Mutating a nanobody against a Bacillota amino acid-binding protein

The starting design was a 114-residue nanobody (VHH) modeled with all three CDRs against an amino acid-binding protein from Bacillota, or possibly one domain of it. Every structure here was computed, so each effect on binding is a prediction rather than a measurement.

Target: MLKQLSVLIENKKGSLAEVTSMLKDKDINIRAIAAFDTPDYGILRLIVDVPERAKDALEECGYGVVLTDVIAVELEDEKGALNGILTVLEEEDLQIEYIYSFVIRNHASPLMILKVNDLDQAISILGDNKIKVANRNDIHK

Starting nanobody: QVQLVESGGGLVQVGGSLRLSCVVSGSIPFTLTEGWYRQAPGKRREMVADIEEYGTLRYAGSVKGRFTISRDNAKKTSYLQMNNVKPEDTGVYYCRLVGRKSYWGQGTQVTVSS

The two are predicted to dock like this:
Amino acid sequence: MLKQLSVLIENKKGSLAEVTSMLKDKDINIRAIAAFDTPDYGILRLIVDVPERAKDALEECGYGVVLTDVIAVELEDEKGALNGILTVLEEEDLQIEYIYSFVIRNHASPLMILKVNDLDQAISILGDNKIKVANRNDIHK
Amino acid sequence: QVQLVESGGGLVQVGGSLRLSCVVSGSIPFTLTEGWYRQAPGKRREMVADIEEYGTLRYAGSVKGRFTISRDNAKKTSYLQMNNVKPEDTGVYYCRLVGRKSYWGQGTQVTVSS
Repeated sequence: MLKQLSVLIENKKGSLAEVTSMLKDKDINIRAIAAFDTPDYGILRLIVDVPERAKDALEECGYGVVLTDVIAVELEDEKGALNGILTVLEEEDLQIEYIYSFVIRNHASPLMILKVNDLDQAISILGDNKIKVANRNDIHK
Repeated sequence: QVQLVESGGGLVQVGGSLRLSCVVSGSIPFTLTEGWYRQAPGKRREMVADIEEYGTLRYAGSVKGRFTISRDNAKKTSYLQMNNVKPEDTGVYYCRLVGRKSYWGQGTQVTVSS
């Protein structure tokens, strides 16, 4: 189970670079990043090595920041692996709010980041279906 | 421009109930979360409950099962229903809205007496 940052950014040039530069200046590693657009602004979602420190740094610069618990699931390199996981989760009364994926360094299988409405239920369902949930050490070493 | 005003605080007996309200006025931006924080004397401000952008509710472990957060979108108001209150629930309760920046109310005092 991982902590994710969510940050609202303006839909203008340089907004992504501004946030990532602040984290770089604080020596904070970004392991995953996804940008979600709305008509008026973007939502930047980040997996970083030191999430509480990242939140404090961005808040000091005036950003609103939310830390959220998310699940990282390993995707097998086979056809239908993603659909298999999503189907398992949909068979229960579980809402998947969003997903994104990333590859950690050196030959690692892709990871799918999941935000769900019921974290404990999701972990239970995945465990019952022998789907591996990556832990913090698997992602940050 | 965005203003948050808490109300409903006061004195409550151990085991009693209290309902806090937070009215949001002004041009409300897109919000990642809306919720309640509290601060006891000499302690850090801590999250009590919030509503995430897609409606998922979160609670601090210390209040889970006793407190309920809700929102009336038409009235632009969030509520914190506090049931079975304990002395450790004493503190200043702040509503918070997280958008491009954090917006805080001025707080409402809750005092739990034995």

Positions are numbered sequentially along each chain, not by an antibody scheme. In CDR1, F30 lay against target L8, Y41 and I43, while L32 covered strand residues including S6, V7 and V66. In CDR2, E52 and E53 formed salt bridges with target K115 and R45, and Y54 rested on target E97 and Y98. In CDR3, V98 met target G64 and V66, while R96 and R100 paired with target E59 and E10.

Variant 1. With F to Y at position 30 and Y to F at position 54, computed binding went up. The CDR1 ring gained a hydroxyl and stayed against target L8, Y41 and I43; the CDR2 ring lost one and stayed on target E97 and Y98. The unchanged contacts did not explain the gain, but this became the current lead.

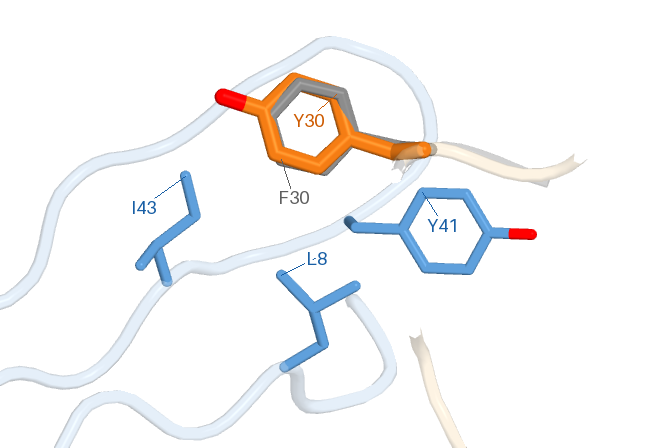
F to Y at position 30 beside target L8, Y41 and I43, with the old side chain gray, the new one orange and target residues blue. The close-ups each come from a single predicted structure, whose polar contacts are dashed; the text counts only contacts that most of the models share.

Variant 2. S to G at position 102 was predicted to be neutral and was not kept. Either CDR3 residue only grazed target G64, so the serine side chain probably contributed little.

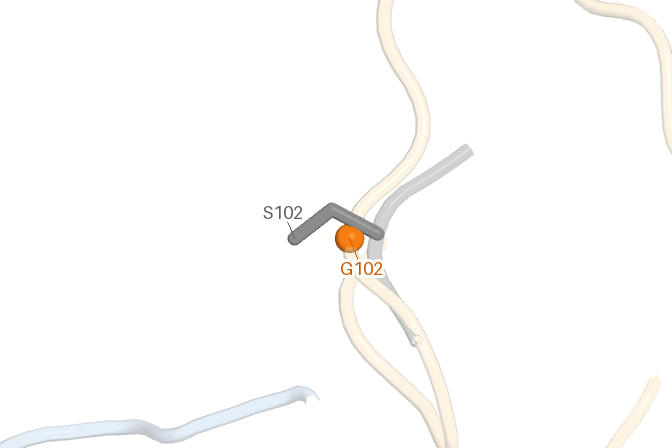
S to G at position 102, with no target residue near enough to draw.

Variant 3. R to F at position 100 was predicted to be beneficial and became the current lead. This CDR3 position gave up its salt bridge with target E10, but the ring added contact with target L8 and I9 while still touching E10 and Y41. The backbone hydrogen bond to target G64 survived. Covering nonpolar surface was apparently worth more than the charge pair.

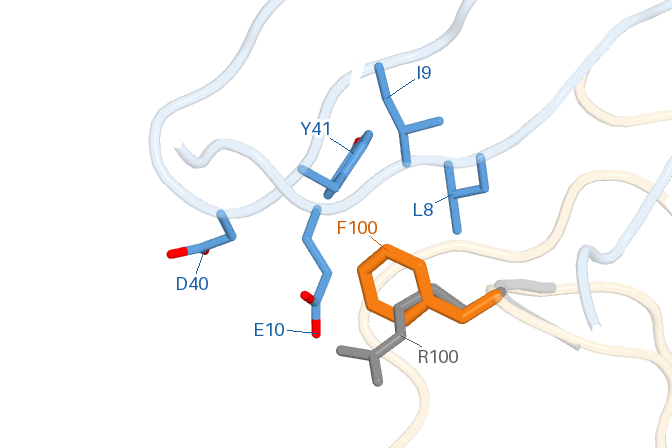
R to F at position 100 among target L8, I9, E10 and Y41.

Variant 4. Computed binding went down with R to P at position 96, which was discarded. Arginine, at the base of CDR3, had paired with target E59 while lying near the like-charged K55; proline made no lasting contact. Binder Y30 also shifted from target L8 and I43 toward D40, so the cost may have come from disturbing the neighboring loop.

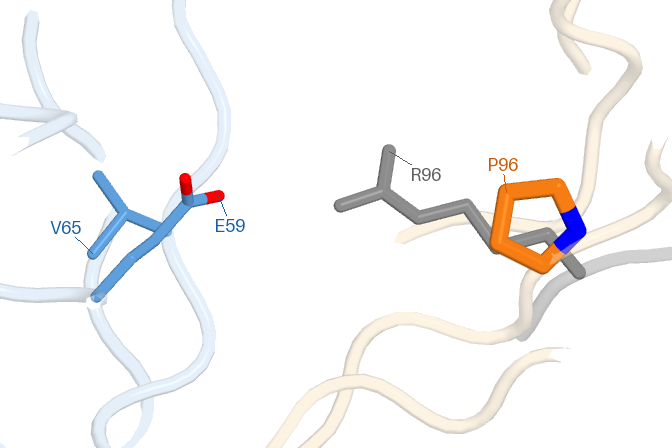
R to P at position 96 near target E59 and V65.

Variant 5. T to I at position 33 with G to P at position 99 was predicted to be strongly deleterious, and both were dropped. Position 33 still met target V66, and position 99 still brushed target L8 and G64, leaving no explanation in the contacts. Proline may have restricted CDR3, but the isoleucine could also have been responsible.

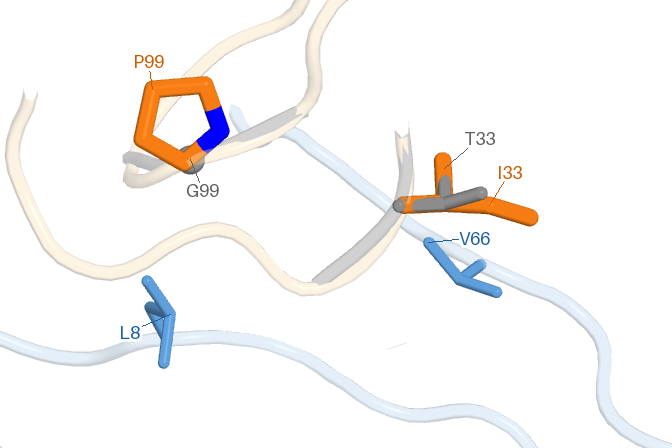
T to I at position 33 and G to P at position 99, with target L8 and V66.

Variant 6. Combining L to G at position 32 with R to L at position 96 sent computed binding sharply down. Leucine 32 had covered target S6, V7, L8 and V66, whereas glycine hardly reached L8. Position 96 lost its pairing with target E59, and binder Y30 left target I43. Stripping the strand surface of its cover was a plausible cause, though not an isolated one. The current lead stood.

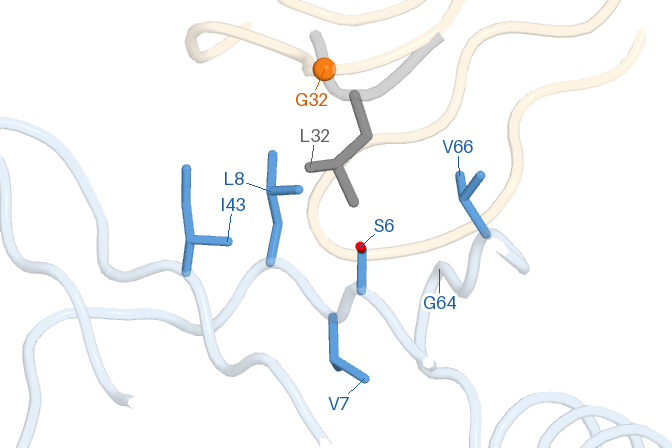
L to G at position 32 over target S6, V7, L8 and V66.

Variant 7. Y to I at position 30 plus E to Y at position 52 was predicted to be highly deleterious and was not kept. Isoleucine held target Y41 but lost L8 and I43. Tyrosine 52 exchanged the salt bridge with target K115 for packing and hydrogen bonds to target R45 and Y98, while binder F54 lost target Y98. The new bonds apparently could not offset the losses.

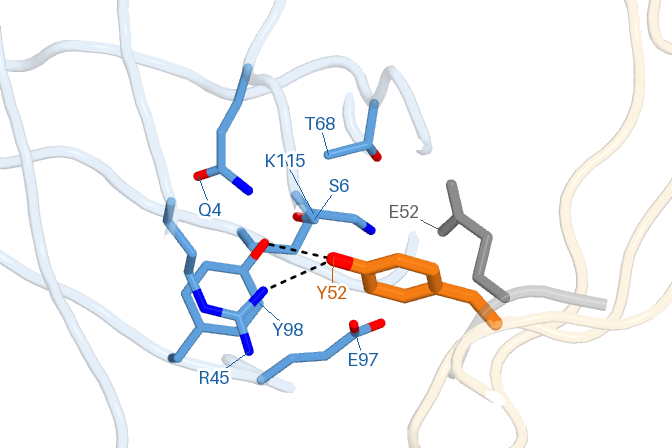
E to Y at position 52 near target R45, Y98 and K115.

Variant 8. F to I at position 100 left computed binding about level, so phenylalanine stayed. Isoleucine lost target E10 but kept L8, I9, Y41 and the backbone bond to G64. This suggested that the spot needed hydrophobic bulk more than a ring.

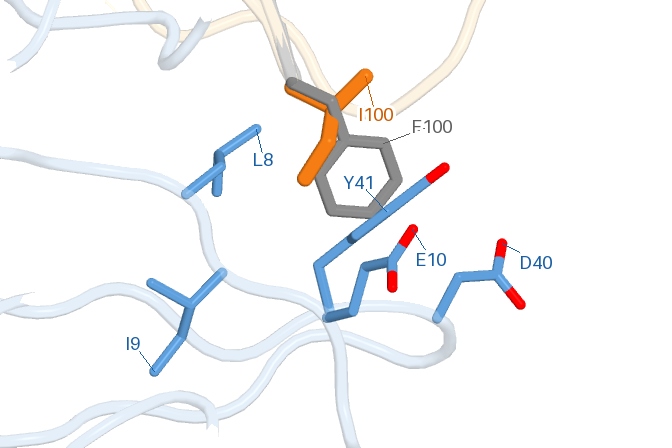
F to I at position 100 beside target L8, I9, E10 and Y41.

Variant 9. Computed binding went down steeply for E to W at position 52 with V to L at position 98, and neither was retained. The old residues had paired with target K115 and lain against target G64 and V66, respectively. Larger side chains may have crowded the interface, but the complex could not be modeled reliably enough to tell.

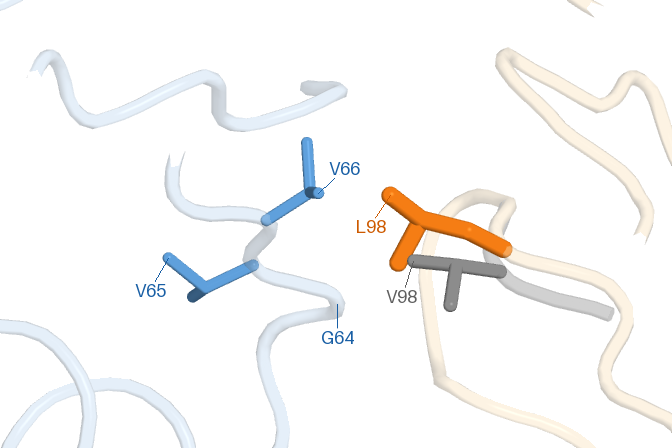
V to L at position 98 with target G64, V65 and V66.

Variant 10. Y to M at position 30 and F to W at position 54 were together predicted to be deleterious. Methionine kept target L8 and Y41 but lost I43, which binder L32 picked up. Tryptophan kept target E97 but lost Y98. Either replacement may have fitted less well than the six-membered ring, and both were dropped.

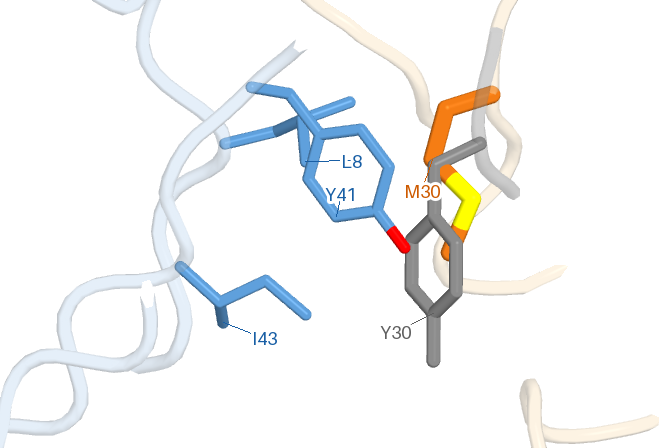
Y to M at position 30 against target L8, Y41 and I43.

Variant 11. With F to H at position 54 and R to A at position 96, computed binding went far down, leaving the current lead in place. The smaller, more polar histidine lost target Y98 and scarcely touched E97. Alanine had no stable target contact, and binder Y30 again came away from target L8 and I43.

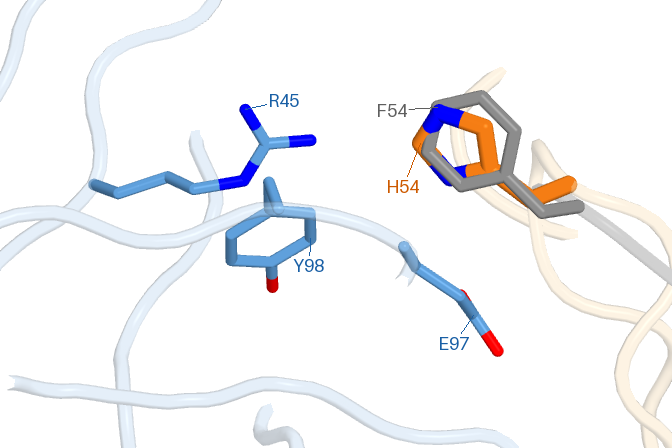
F to H at position 54 near target R45, E97 and Y98.

Variant 12. R to N at position 58 with S to T at position 102 was predicted to be beneficial, and both entered the current lead. Position 58, in CDR2, lost its hydrogen bond to the target L67 backbone, while threonine only skimmed target E59 and G64. Binder R96 even lost its salt bridge with target E59, so that pair looked dispensable. The contacts did not account for the gain.

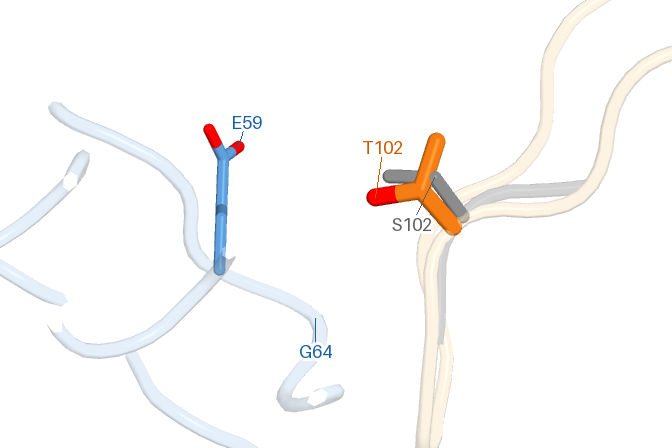
S to T at position 102 near target E59 and G64.

Variant 13. Y to F at position 30 with E to D at position 53 brought computed binding down, and was set aside. Phenylalanine met the same target residues as tyrosine. The shorter aspartate kept the salt bridge with target R45 but lay close to target E97. Charge repulsion, the missing hydroxyl or both may have mattered.

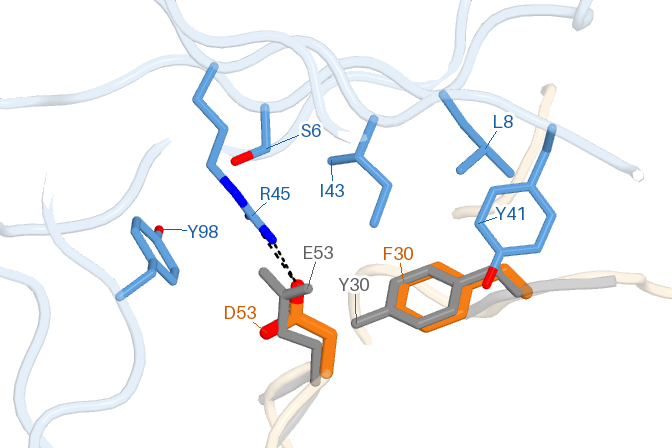
Y to F at position 30 and E to D at position 53, with target L8, Y41, I43 and R45.

Variant 14. T to R at position 56 plus G to N at position 99 was predicted to be deleterious and was not adopted. In CDR2, threonine's hydrogen bond to target E97 gave way to an arginine touching target N117, possibly repelled by nearby K115. Asparagine, like glycine, only brushed target L8 and G64.

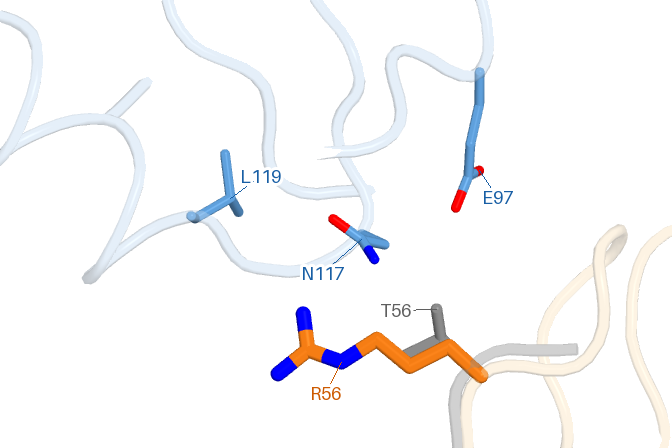
T to R at position 56 near target E97, N117 and L119.

Variant 15. Computed binding went down heavily with L to K at position 32 and F to H at position 100, so both were discarded. Polar groups replaced side chains that had covered target V7 and V66, and L8 and I9, respectively. Such greasy surfaces probably suited them poorly, though no trustworthy binding arrangement emerged.

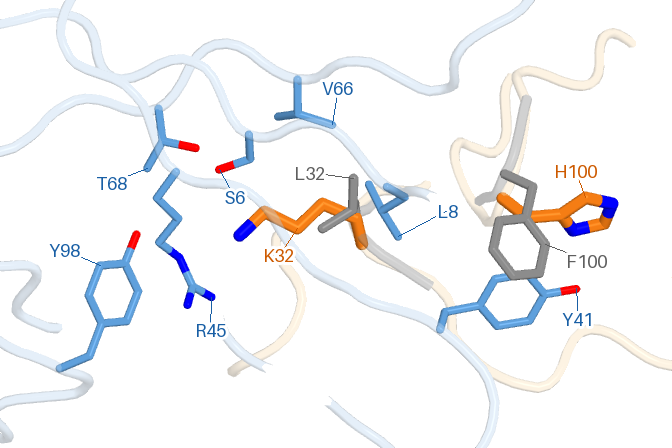
F to H at position 100 and L to K at position 32, with target S6, L8, Y41 and V66.

Variant 16. E to M at position 34 with K to R at position 101 was predicted to be neutral and was not carried forward. Position 34, in CDR1, made no lasting target contact either way, and both basic CDR3 residues merely grazed target G62, Y63 and G64.

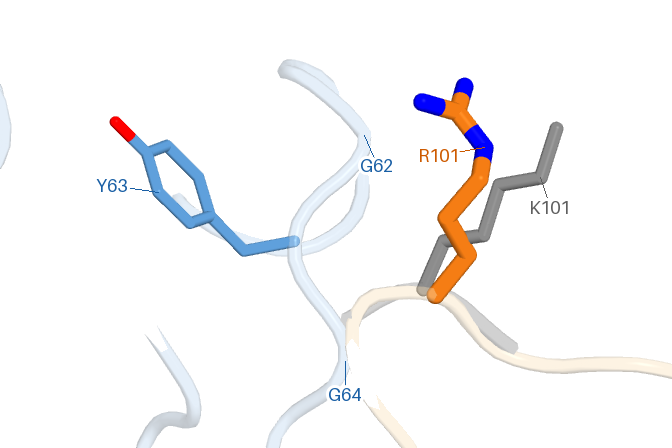
K to R at position 101 beside target G62, Y63 and G64.

Variant 17. F to Y at position 54 barely moved computed binding, and phenylalanine was kept. Tyrosine held target E97 but lost Y98. Since this reversal cost essentially nothing, the gain in variant 1 more likely came from Y30.

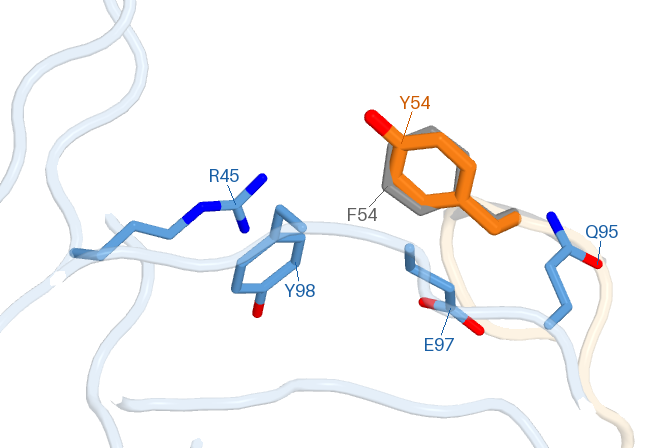
F to Y at position 54 near target E97 and Y98.

Variant 18. E to W at position 52 with F to K at position 54 was predicted to be severely deleterious and was dropped. Tryptophan touched target V66 in place of the salt bridge with K115, and lysine left target E97 and Y98 altogether. CDR1 lost contacts too, and a restored bridge between binder R96 and target E59 did not compensate.

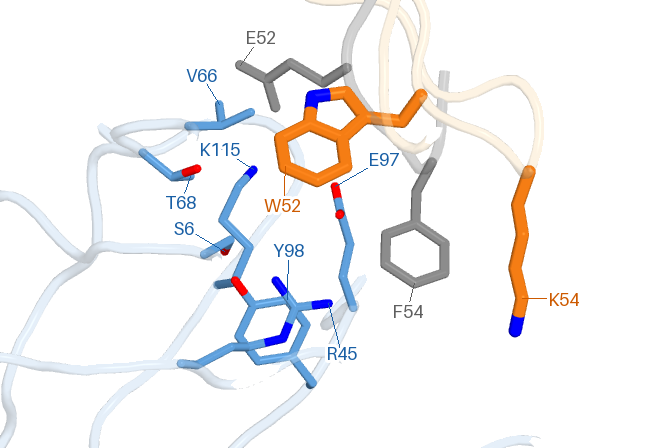
E to W at position 52 and F to K at position 54, with target V66, E97, Y98 and K115.

The best design overall was variant 12, carrying Y30, F54, N58, F100 and T102. Its computed binding was far above the start, with a confidently modeled interface.

Final nanobody: QVQLVESGGGLVQVGGSLRLSCVVSGSIPYTLTEGWYRQAPGKRREMVADIEEFGTLNYAGSVKGRFTISRDNAKKTSYLQMNNVKPEDTGVYYCRLVGFKTYWGQGTQVTVSS

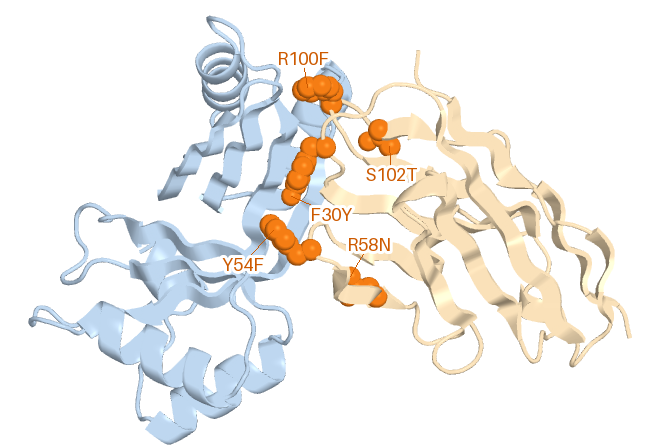
The final complex, with the target pale blue, the binder pale orange and side chains differing from the start as orange spheres.

For this target, the predictions favored nonpolar cover over the strands: tyrosine at binder position 30 against target L8, Y41 and I43, leucine at 32 and valine at 98 around target V66, and phenylalanine or isoleucine at 100, with its backbone bonded to target G64. In CDR2 they favored glutamates at 52 and 53 facing target K115 and R45, phenylalanine or tyrosine at 54, and threonine at 56 bonding to target E97. Keeping binder R96 was favored even without its salt bridge.

The predictions disfavored proline at 96, bulky aromatics at 52, glycine or lysine at 32, histidine or lysine at 54, and replacing G99. Apart from the proline at 96, those warnings came from paired mutations, so the individual blame remained uncertain.